Student: The target is the flagellar protein FliT from Gluconobacter, possibly just one domain of it: MAQVELAVLLEGMAMQYAKAFSECRRLEAILLDACCQKEGTSLQGLDVLMQELEQMSVLCHRLSMQSDVQGVQISDRAIEHLTLSHLRGVLRGRPIASYAAGADVELF

The starting design is an 86-residue minibinder: DELKEEIERLFEEGFATFRYWIKNVGEEDKPLAIYGYNRLADFEDLYLEYIEKENPEEELKSLLRRLELFMSYFTSEFEEIAARNQ

Backbone model:
């Protein structure tokens, strides 16, 4: 049975939330600039989403650092069913840097 | 010992790298660089806790692996950001 370290999974989740937060900030900047107006318009739904992503990122990171999480192993069955290959790799603790080597390239 | 020296080298390199990103990325990406810097500081706090243990070898091996993954993820992210801004 394949296993994953819980702390690594939690840190991977934290990183994915942080990436999503960063992408949402970039999208917000693009949308506000494209509107060509001084800001009387709020992207309120996007603001709420960004706050949630940041807080989930911090939470997952803090959980990964807790002493009762260290050394815990769990089945990777839930990760196996994720359809995004890069996400499965991050949550399993797979480094991203080897893409240039051409090994196991999967479509997004 | 070799393990502690390697971990401390990674911290030195990691903090220097995040300081570079904080100084050099655009305003929309600066919060991510600051976030990463603060998360690296959390790893350093964990390291300082581990070295106080009587036999911390397994904890330090795990920490080293997690630090390498952490820096790999942020390095990949900021390389992607730099490519998009060209």
């Amino acid at each position: 049975m394949a296993q994953v370290e819980l702390a690594v999974l939690l840190e991977g989740m934290a990183m994915q939330y942080a990436k999503a937060f960063s992408e949402c900030r970039r999208l917000e900047a693009i949308l506000l600039d494209a509107c060509c107006q001084k800001e009387g318009t709020s992207l309120q739904g996007l603001d709420v989403l960004m706050q949630e992503l940041e807080q989930m990122s911090v939470l997952c990171h803090r959980l990964s650092m807790q002493s009762d999480v260290q050394g815990v192993q769990i089945s990777d069955r839930a990760i196996e069913h994720l359809t995004l290959s890069h996400l499965r790799g991050v949550l399993r603790g797979r480094p991203i840097a080897s893409y240039a080597a051409g090994a196991d390239v999967e479509l997004f | 010992d070799e393990l502690k020296e390697e971990i401390e080298r990674l911290f030195e390199e990691g903090f220097a790298t995040f300081r570079y990103w904080i100084k050099n990325v655009g305003e929309e990406d600066k919060p991510l660089a600051i976030y990463g810097y603060n998360r690296l500081a959390d790893f350093e706090d964990l390291y300082l806790e581990y070295i106080e243990k009587e036999n911390p070898e397994e904890e330090l091996k795990s920490l080293l692996r997690r630090l390498e993954l952490f820096m790999s993820y942020f390095t990949s992210e900021f390389e992607e950001i730099a490519a998009r801004n060209q």

How does it sit on the target?

Tutor: All structures and outcomes here are computed, with no measured affinity behind them. The binder uses its second and third helices. On helix 2, L32 and Y35 lie against target A18, while R39, D42 and F43 gather around target H61. On helix 3, F70, Y73 and F74 surround target M15, and L69 rests on the target loop at G93 and P95. Binder R65 and E77 form salt bridges with target E5 and K19, respectively. Each mutant is built on and compared with the best design so far, the template.

Student: What happens with R39L and L46I, both on helix 2?

Tutor: Computed binding goes down. In the template, R39 leans on target H61 and L46 on target M65. The mutant cannot be placed reliably, so there are no new contacts to show which change is responsible.

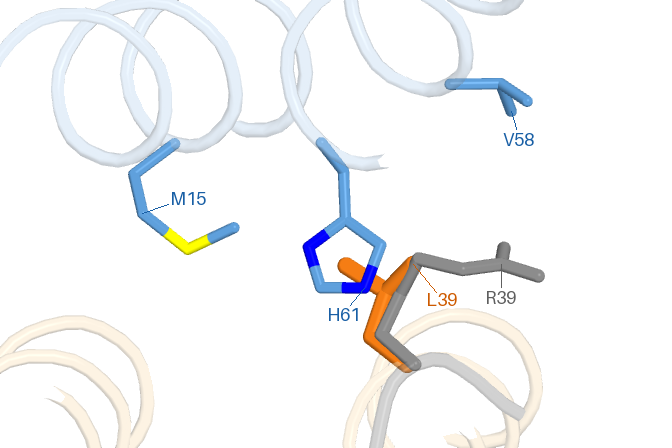
R39L near target M15, V58 and H61, with the old side chain gray, the new one orange and target residues blue. Each close-up shows one of several predicted models, with close polar atoms joined by dashes; only those that persist from model to model count as bonds in the text.

Student: How about D29Y with Y73D?

Tutor: Predicted binding is about the same, so the template stays. On helix 3, aspartate keeps Y73's contact with target M15 but gives up target V90 and I96. On helix 2, D29 only grazes target S22, whereas the tyrosine lies against target R26. A gain may offset a loss, though the pair cannot establish that.

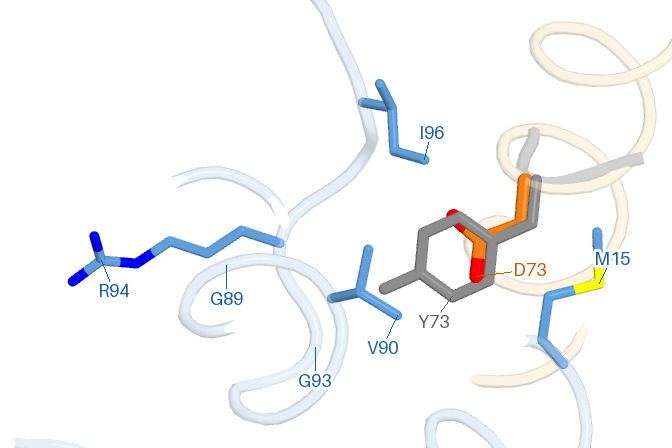
Y73D with target M15, V90, I96 and nearby residues.

Student: What does D42E do alone?

Tutor: It is expected to make little difference. The longer acid retains the hydrogen bond to target H61, reaches target M65 and adds a salt bridge with target R62. Extra contacts need not mean a better design, and the change is not kept.

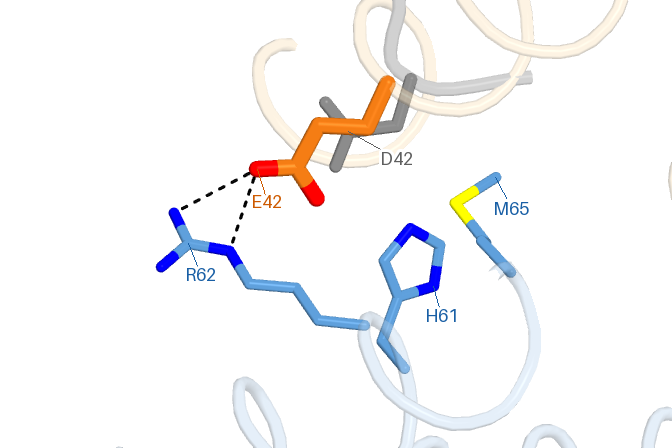
D42E beside target H61, R62 and M65.

Student: And if R39K accompanies D42E?

Tutor: That mutant is predicted to bind far worse. Both original residues touch target H61, but their replacements have no dependable modelled position. Since D42E alone is neutral, suspicion falls on the lysine, either by itself or in combination with the glutamate.

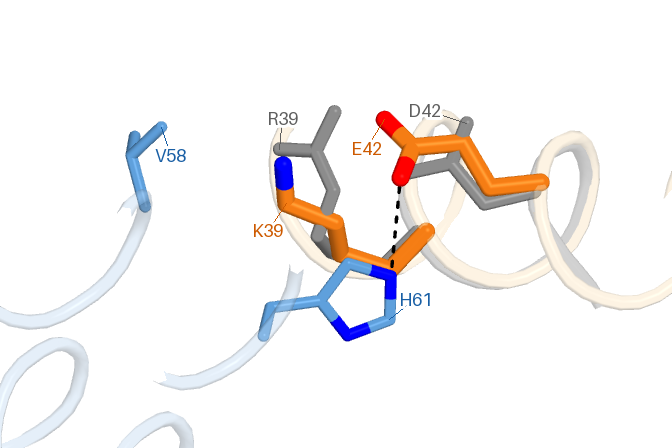
R39K and D42E with target V58 and H61.

Student: What about L32E and F43I, also on helix 2?

Tutor: Together they are expected to hurt. L32 covers target A18 and S22, and F43 meets target E11, H61 and M65. The mutant's placement is uncertain. Putting a charge against alanine could be costly, as could shrinking an aromatic side chain, but the effects cannot be separated.

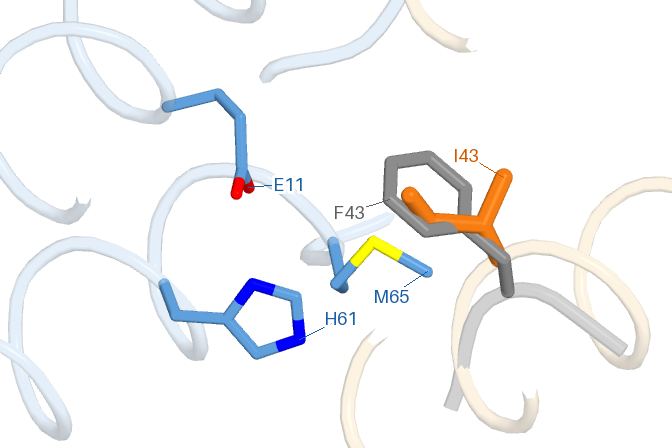
F43I among target E11, H61 and M65.

Student: On helix 3, how do R66K and Y73H fare?

Tutor: This mutant is less likely to bind, by the model. Lysine preserves R66's hydrogen bond to target Q70, but loses the one to the backbone of target S64 and the contact with target V8. Histidine still touches target M15 and V90, but not I96. Both replacements are smaller, which may account for the lost contacts.

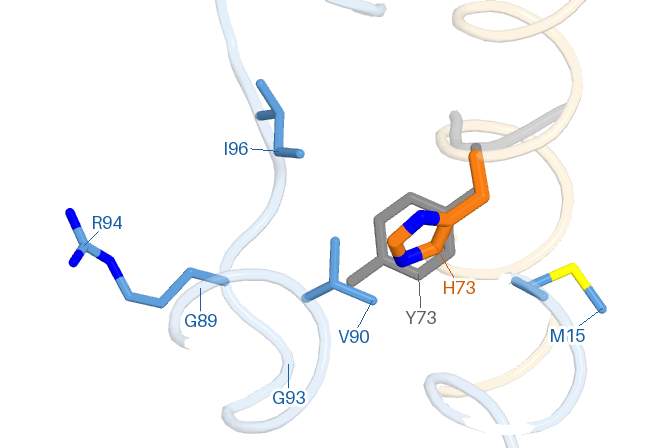
Y73H with target residues including M15, V90 and I96.

Student: What comes of E27F with D29E?

Tutor: Computed binding holds roughly steady, and neither is kept. Binder position 27 just brushes target R25 with either side chain, and position 29 goes from grazing target S22 to having no lasting partner. These helix 2 residues seem to contribute little in this template.

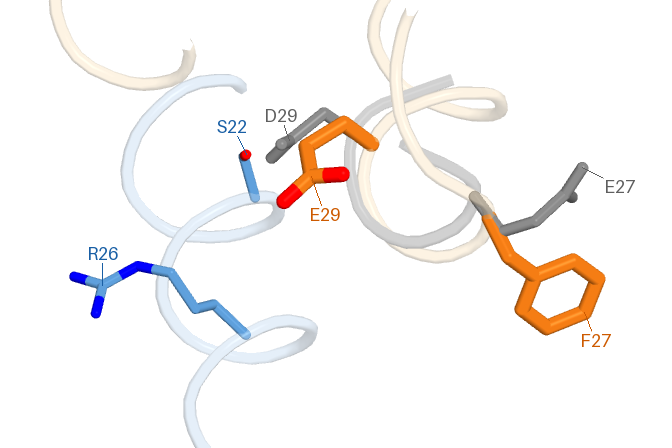
E27F and D29E near target S22 and R26.

Student: And L69F with R84K, on helix 3?

Tutor: Computed binding goes up, and both changes enter the template. Where leucine touches target G93 and P95, phenylalanine spans target M15, V90, G93 and R94, plausibly filling a partly hydrophobic space more fully. K84 keeps the arginine's salt bridge with target E23 and remains near the like charge of target R26, though no longer pressed against it. Elsewhere, binder E28 gains a salt bridge with target R26, and binder Y73 a hydrogen bond to the backbone of target M15. This pair alone cannot assign the credit.

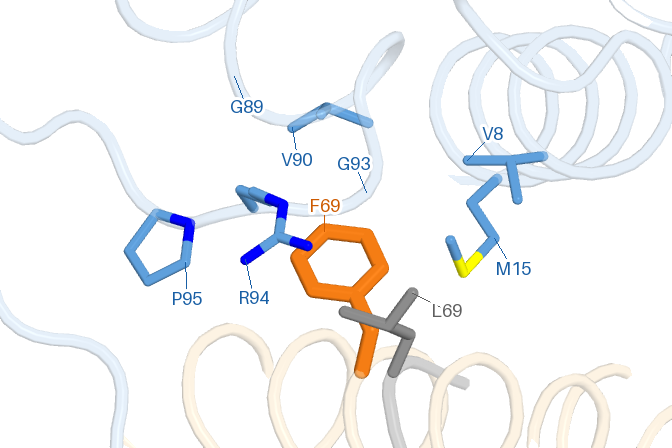
L69F with target M15, V90, G93, R94, P95 and their neighbours.

Student: What if F69L restores the leucine while K84 stays?

Tutor: That is expected to reduce affinity. Leucine falls back to target G93 and P95, leaving target M15, V90 and R94. This isolates position 69 and supports the ring as a source of the previous gain, so F69 stays.

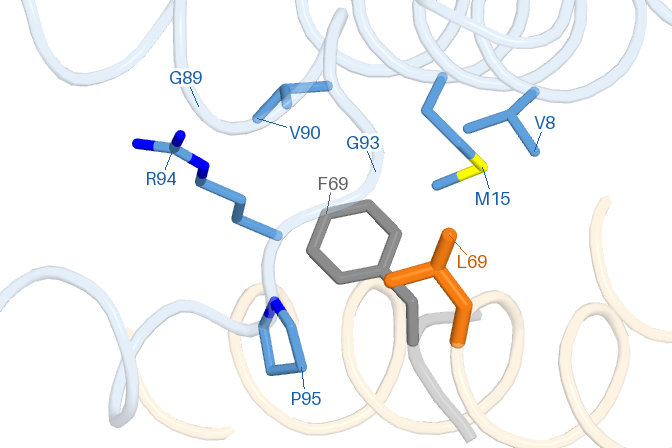
F69L facing target residues including M15, V90, G93 and P95.

Student: How does F69Q compare with the template?

Tutor: It is predicted to bind worse. Glutamine hydrogen bonds to the backbone of target V90 and touches target G93, but lacks the ring's contact with target M15, which binder F70 also loses. The new bond apparently does not repay the lost packing.

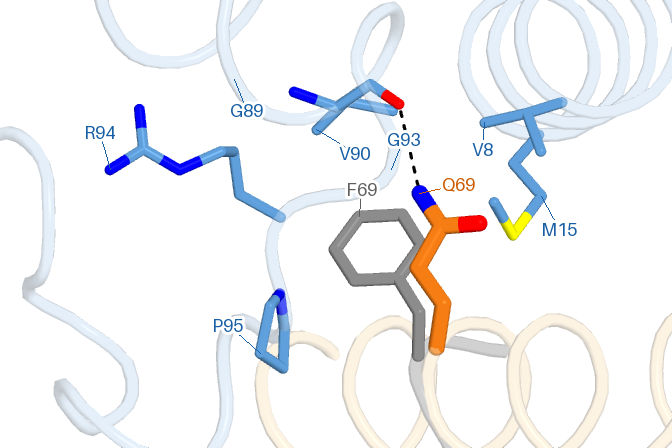
F69Q with target M15, V90, G93 and surrounding residues.

Student: What about Y50T together with Y73S?

Tutor: The pair is expected to hurt. On helix 2, threonine loses Y50's hydrogen bond to target Q70. On helix 3, Y73 lies against target M15, Q16 and V90 and hydrogen bonds to the first two, while serine scarcely reaches the target. Either shortening could be responsible.

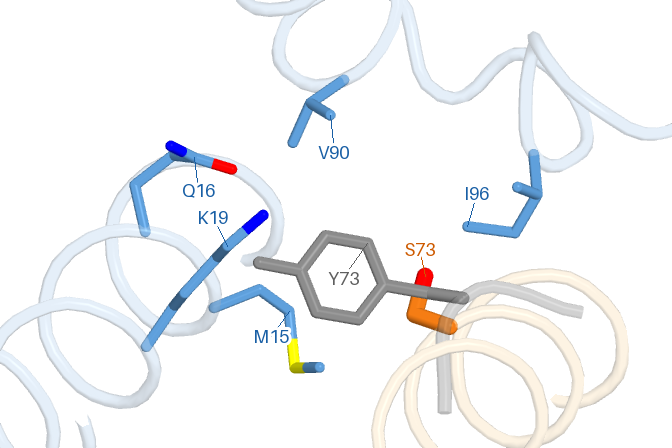
Y73S near target M15, Q16, K19, V90 and I96.

Student: What does N85Q do?

Tutor: It leaves predicted binding essentially unchanged. At the end of helix 3, asparagine only skims target R26, and glutamine finds no stable partner. The template keeps N85.

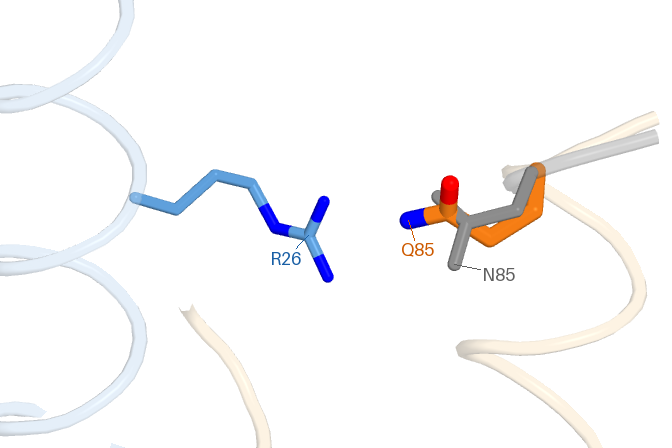
N85Q beside target R26.

Student: And F69R?

Tutor: The mutant is about as likely to bind, by the model, so F69 remains. Arginine gives up much of the ring's packing but touches target G93 and hydrogen bonds to the backbones of target V8 and V90. Helix 2 contacts shift too. Perhaps this site rewards a large side chain that spans it, through packing or hydrogen bonds, and leucine and glutamine fall short.

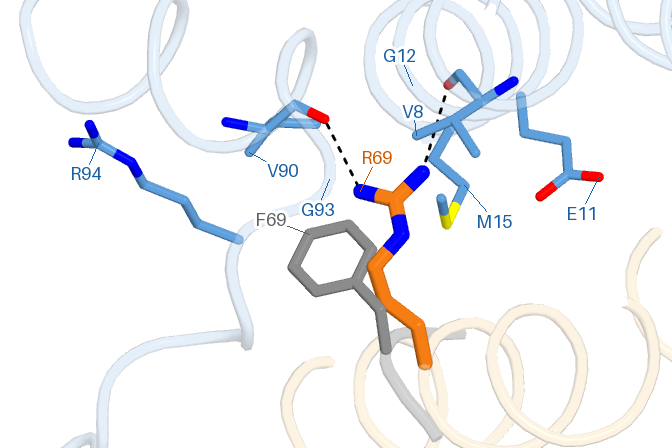
F69R with target residues including V8, M15, V90 and G93.

Student: What happens with Y73M by itself?

Tutor: Computed binding goes down. Methionine touches target M15, V90 and I96, but loses the tyrosine's hydrogen bonds to target Q16 and the backbone of target M15. That suggests hydrophobic contact alone does not replace tyrosine here. The neutral mutant containing Y73D has a second change and a different template, so it is not a clean comparison.

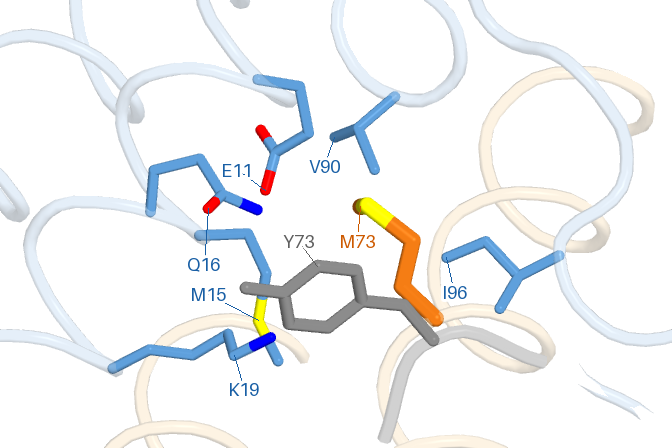
Y73M with target M15, Q16, V90, I96 and nearby residues.

Student: Back on helix 2, what about L32H and D42L?

Tutor: They are expected to reduce affinity sharply. Histidine touches target A18 and S22 just as L32 does, while L42 stays against target H61 without the aspartate's hydrogen bond. Losing that bond or making position 32 more polar may matter, but the contacts do not fully explain so large a drop.

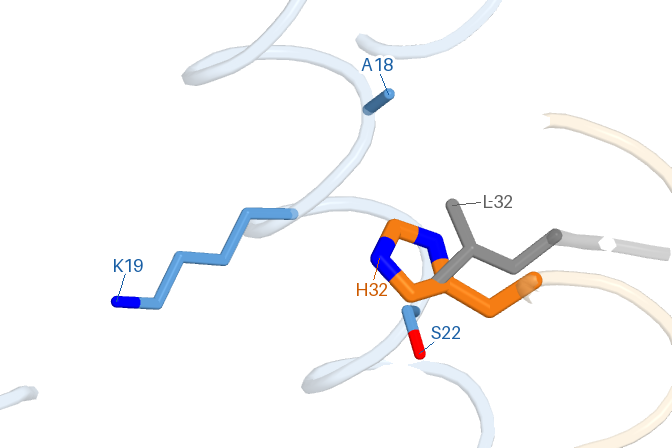
L32H against target A18, K19 and S22.

Student: How do E68L and E77M fare?

Tutor: This mutant is far less likely to bind, by the model. Both lie on helix 3, where E68 has no regular target partner and E77 forms a salt bridge with target K19. No trustworthy arrangement emerges for the mutant. The lost charge pair is the natural suspect, although E77M is not tested alone.

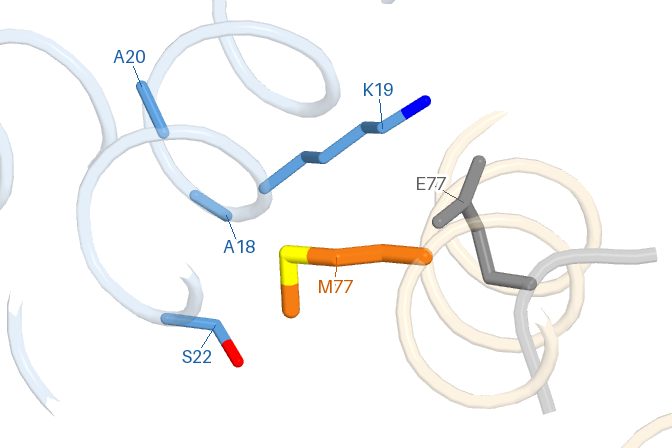
E77M, laid onto the template's pose, with target A18, K19, A20 and S22.

Student: What about L32F with Y35F?

Tutor: The mutant is predicted to bind better and becomes the template. F32 keeps target A18 and S22 and extends to target K19. F35 stays on target A18 but lacks the hydroxyl that bonds to target S57, and binder R39 switches its hydrogen bond from target H61 to that serine. Nonpolar rings may suit the surface around the small alanine, though neither change can be credited separately.

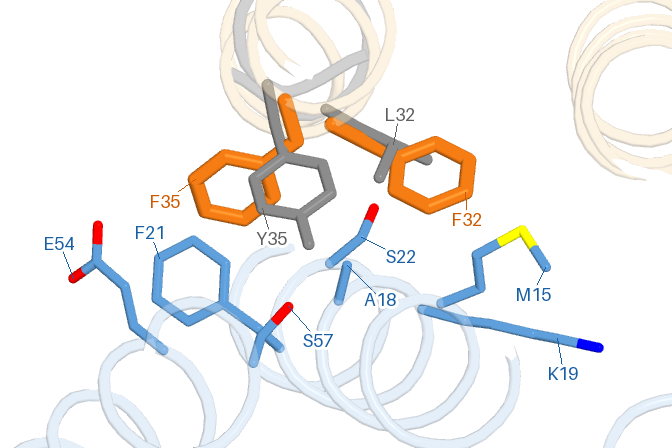
L32F and Y35F with target residues including A18, K19, S22 and S57.

Student: And R39A on that template?

Tutor: It is expected to enhance affinity, and it is carried forward. Alanine gives up the hydrogen bond to target S57 and only brushes target E11, H61 and M65. Meanwhile binder E28 settles against target R25 and R26, and binder P31 against target F21. A small residue may let helix 2 seat more closely. That would fit the poorer mutants containing leucine or lysine here, although both carry other changes.

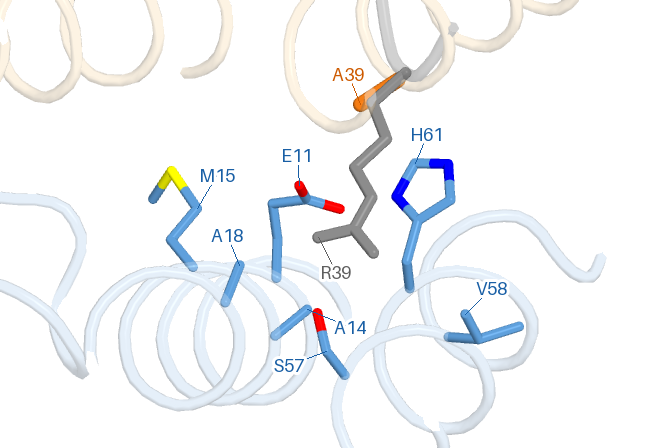
R39A with target E11, S57, H61 and neighbouring residues.

Student: Which design comes out best overall?

Tutor: The one carrying L32F, Y35F, R39A, L69F and R84K: DELKEEIERLFEEGFATFRYWIKNVGEEDKPFAIFGYNALADFEDLYLEYIEKENPEEELKSLLRRLEFFMSYFTSEFEEIAAKNQ

It is predicted to bind far better than the start, and its interface is modelled with confidence.

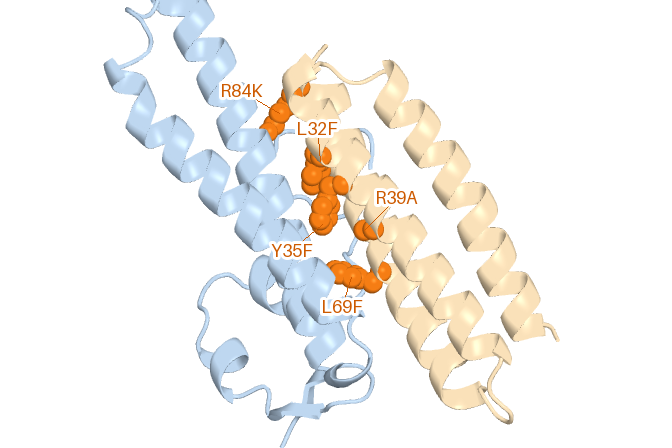
The final complex, with the target pale blue, the binder pale orange and side chains that differ from the start as orange spheres.

Student: So what does this target want from a binder?

Tutor: The predictions favor aromatic side chains around target M15 and A18. Helix 2 supplies F32 and F35, with a small alanine at position 39. Helix 3 supplies F69, F70, Y73 and F74. Single changes give the clearest support to A39, to Y73 with its packing and hydrogen bonds, and to a large residue at 69, where arginine does about as well as phenylalanine.

Polar partners surround that core in the model: binder D42 with target H61, binder E77 with target K19, binder R65 with target E5, and binder Y50 and R66 with target Q70. Their individual importance is less certain, and glutamate also serves at position 42.

The predictions disfavor leucine or glutamine at binder position 69 and methionine at 73. More tentatively, since the evidence comes from paired changes, they argue against a polar residue at 32, shrinking F43, or removing the acids at 42 and 77.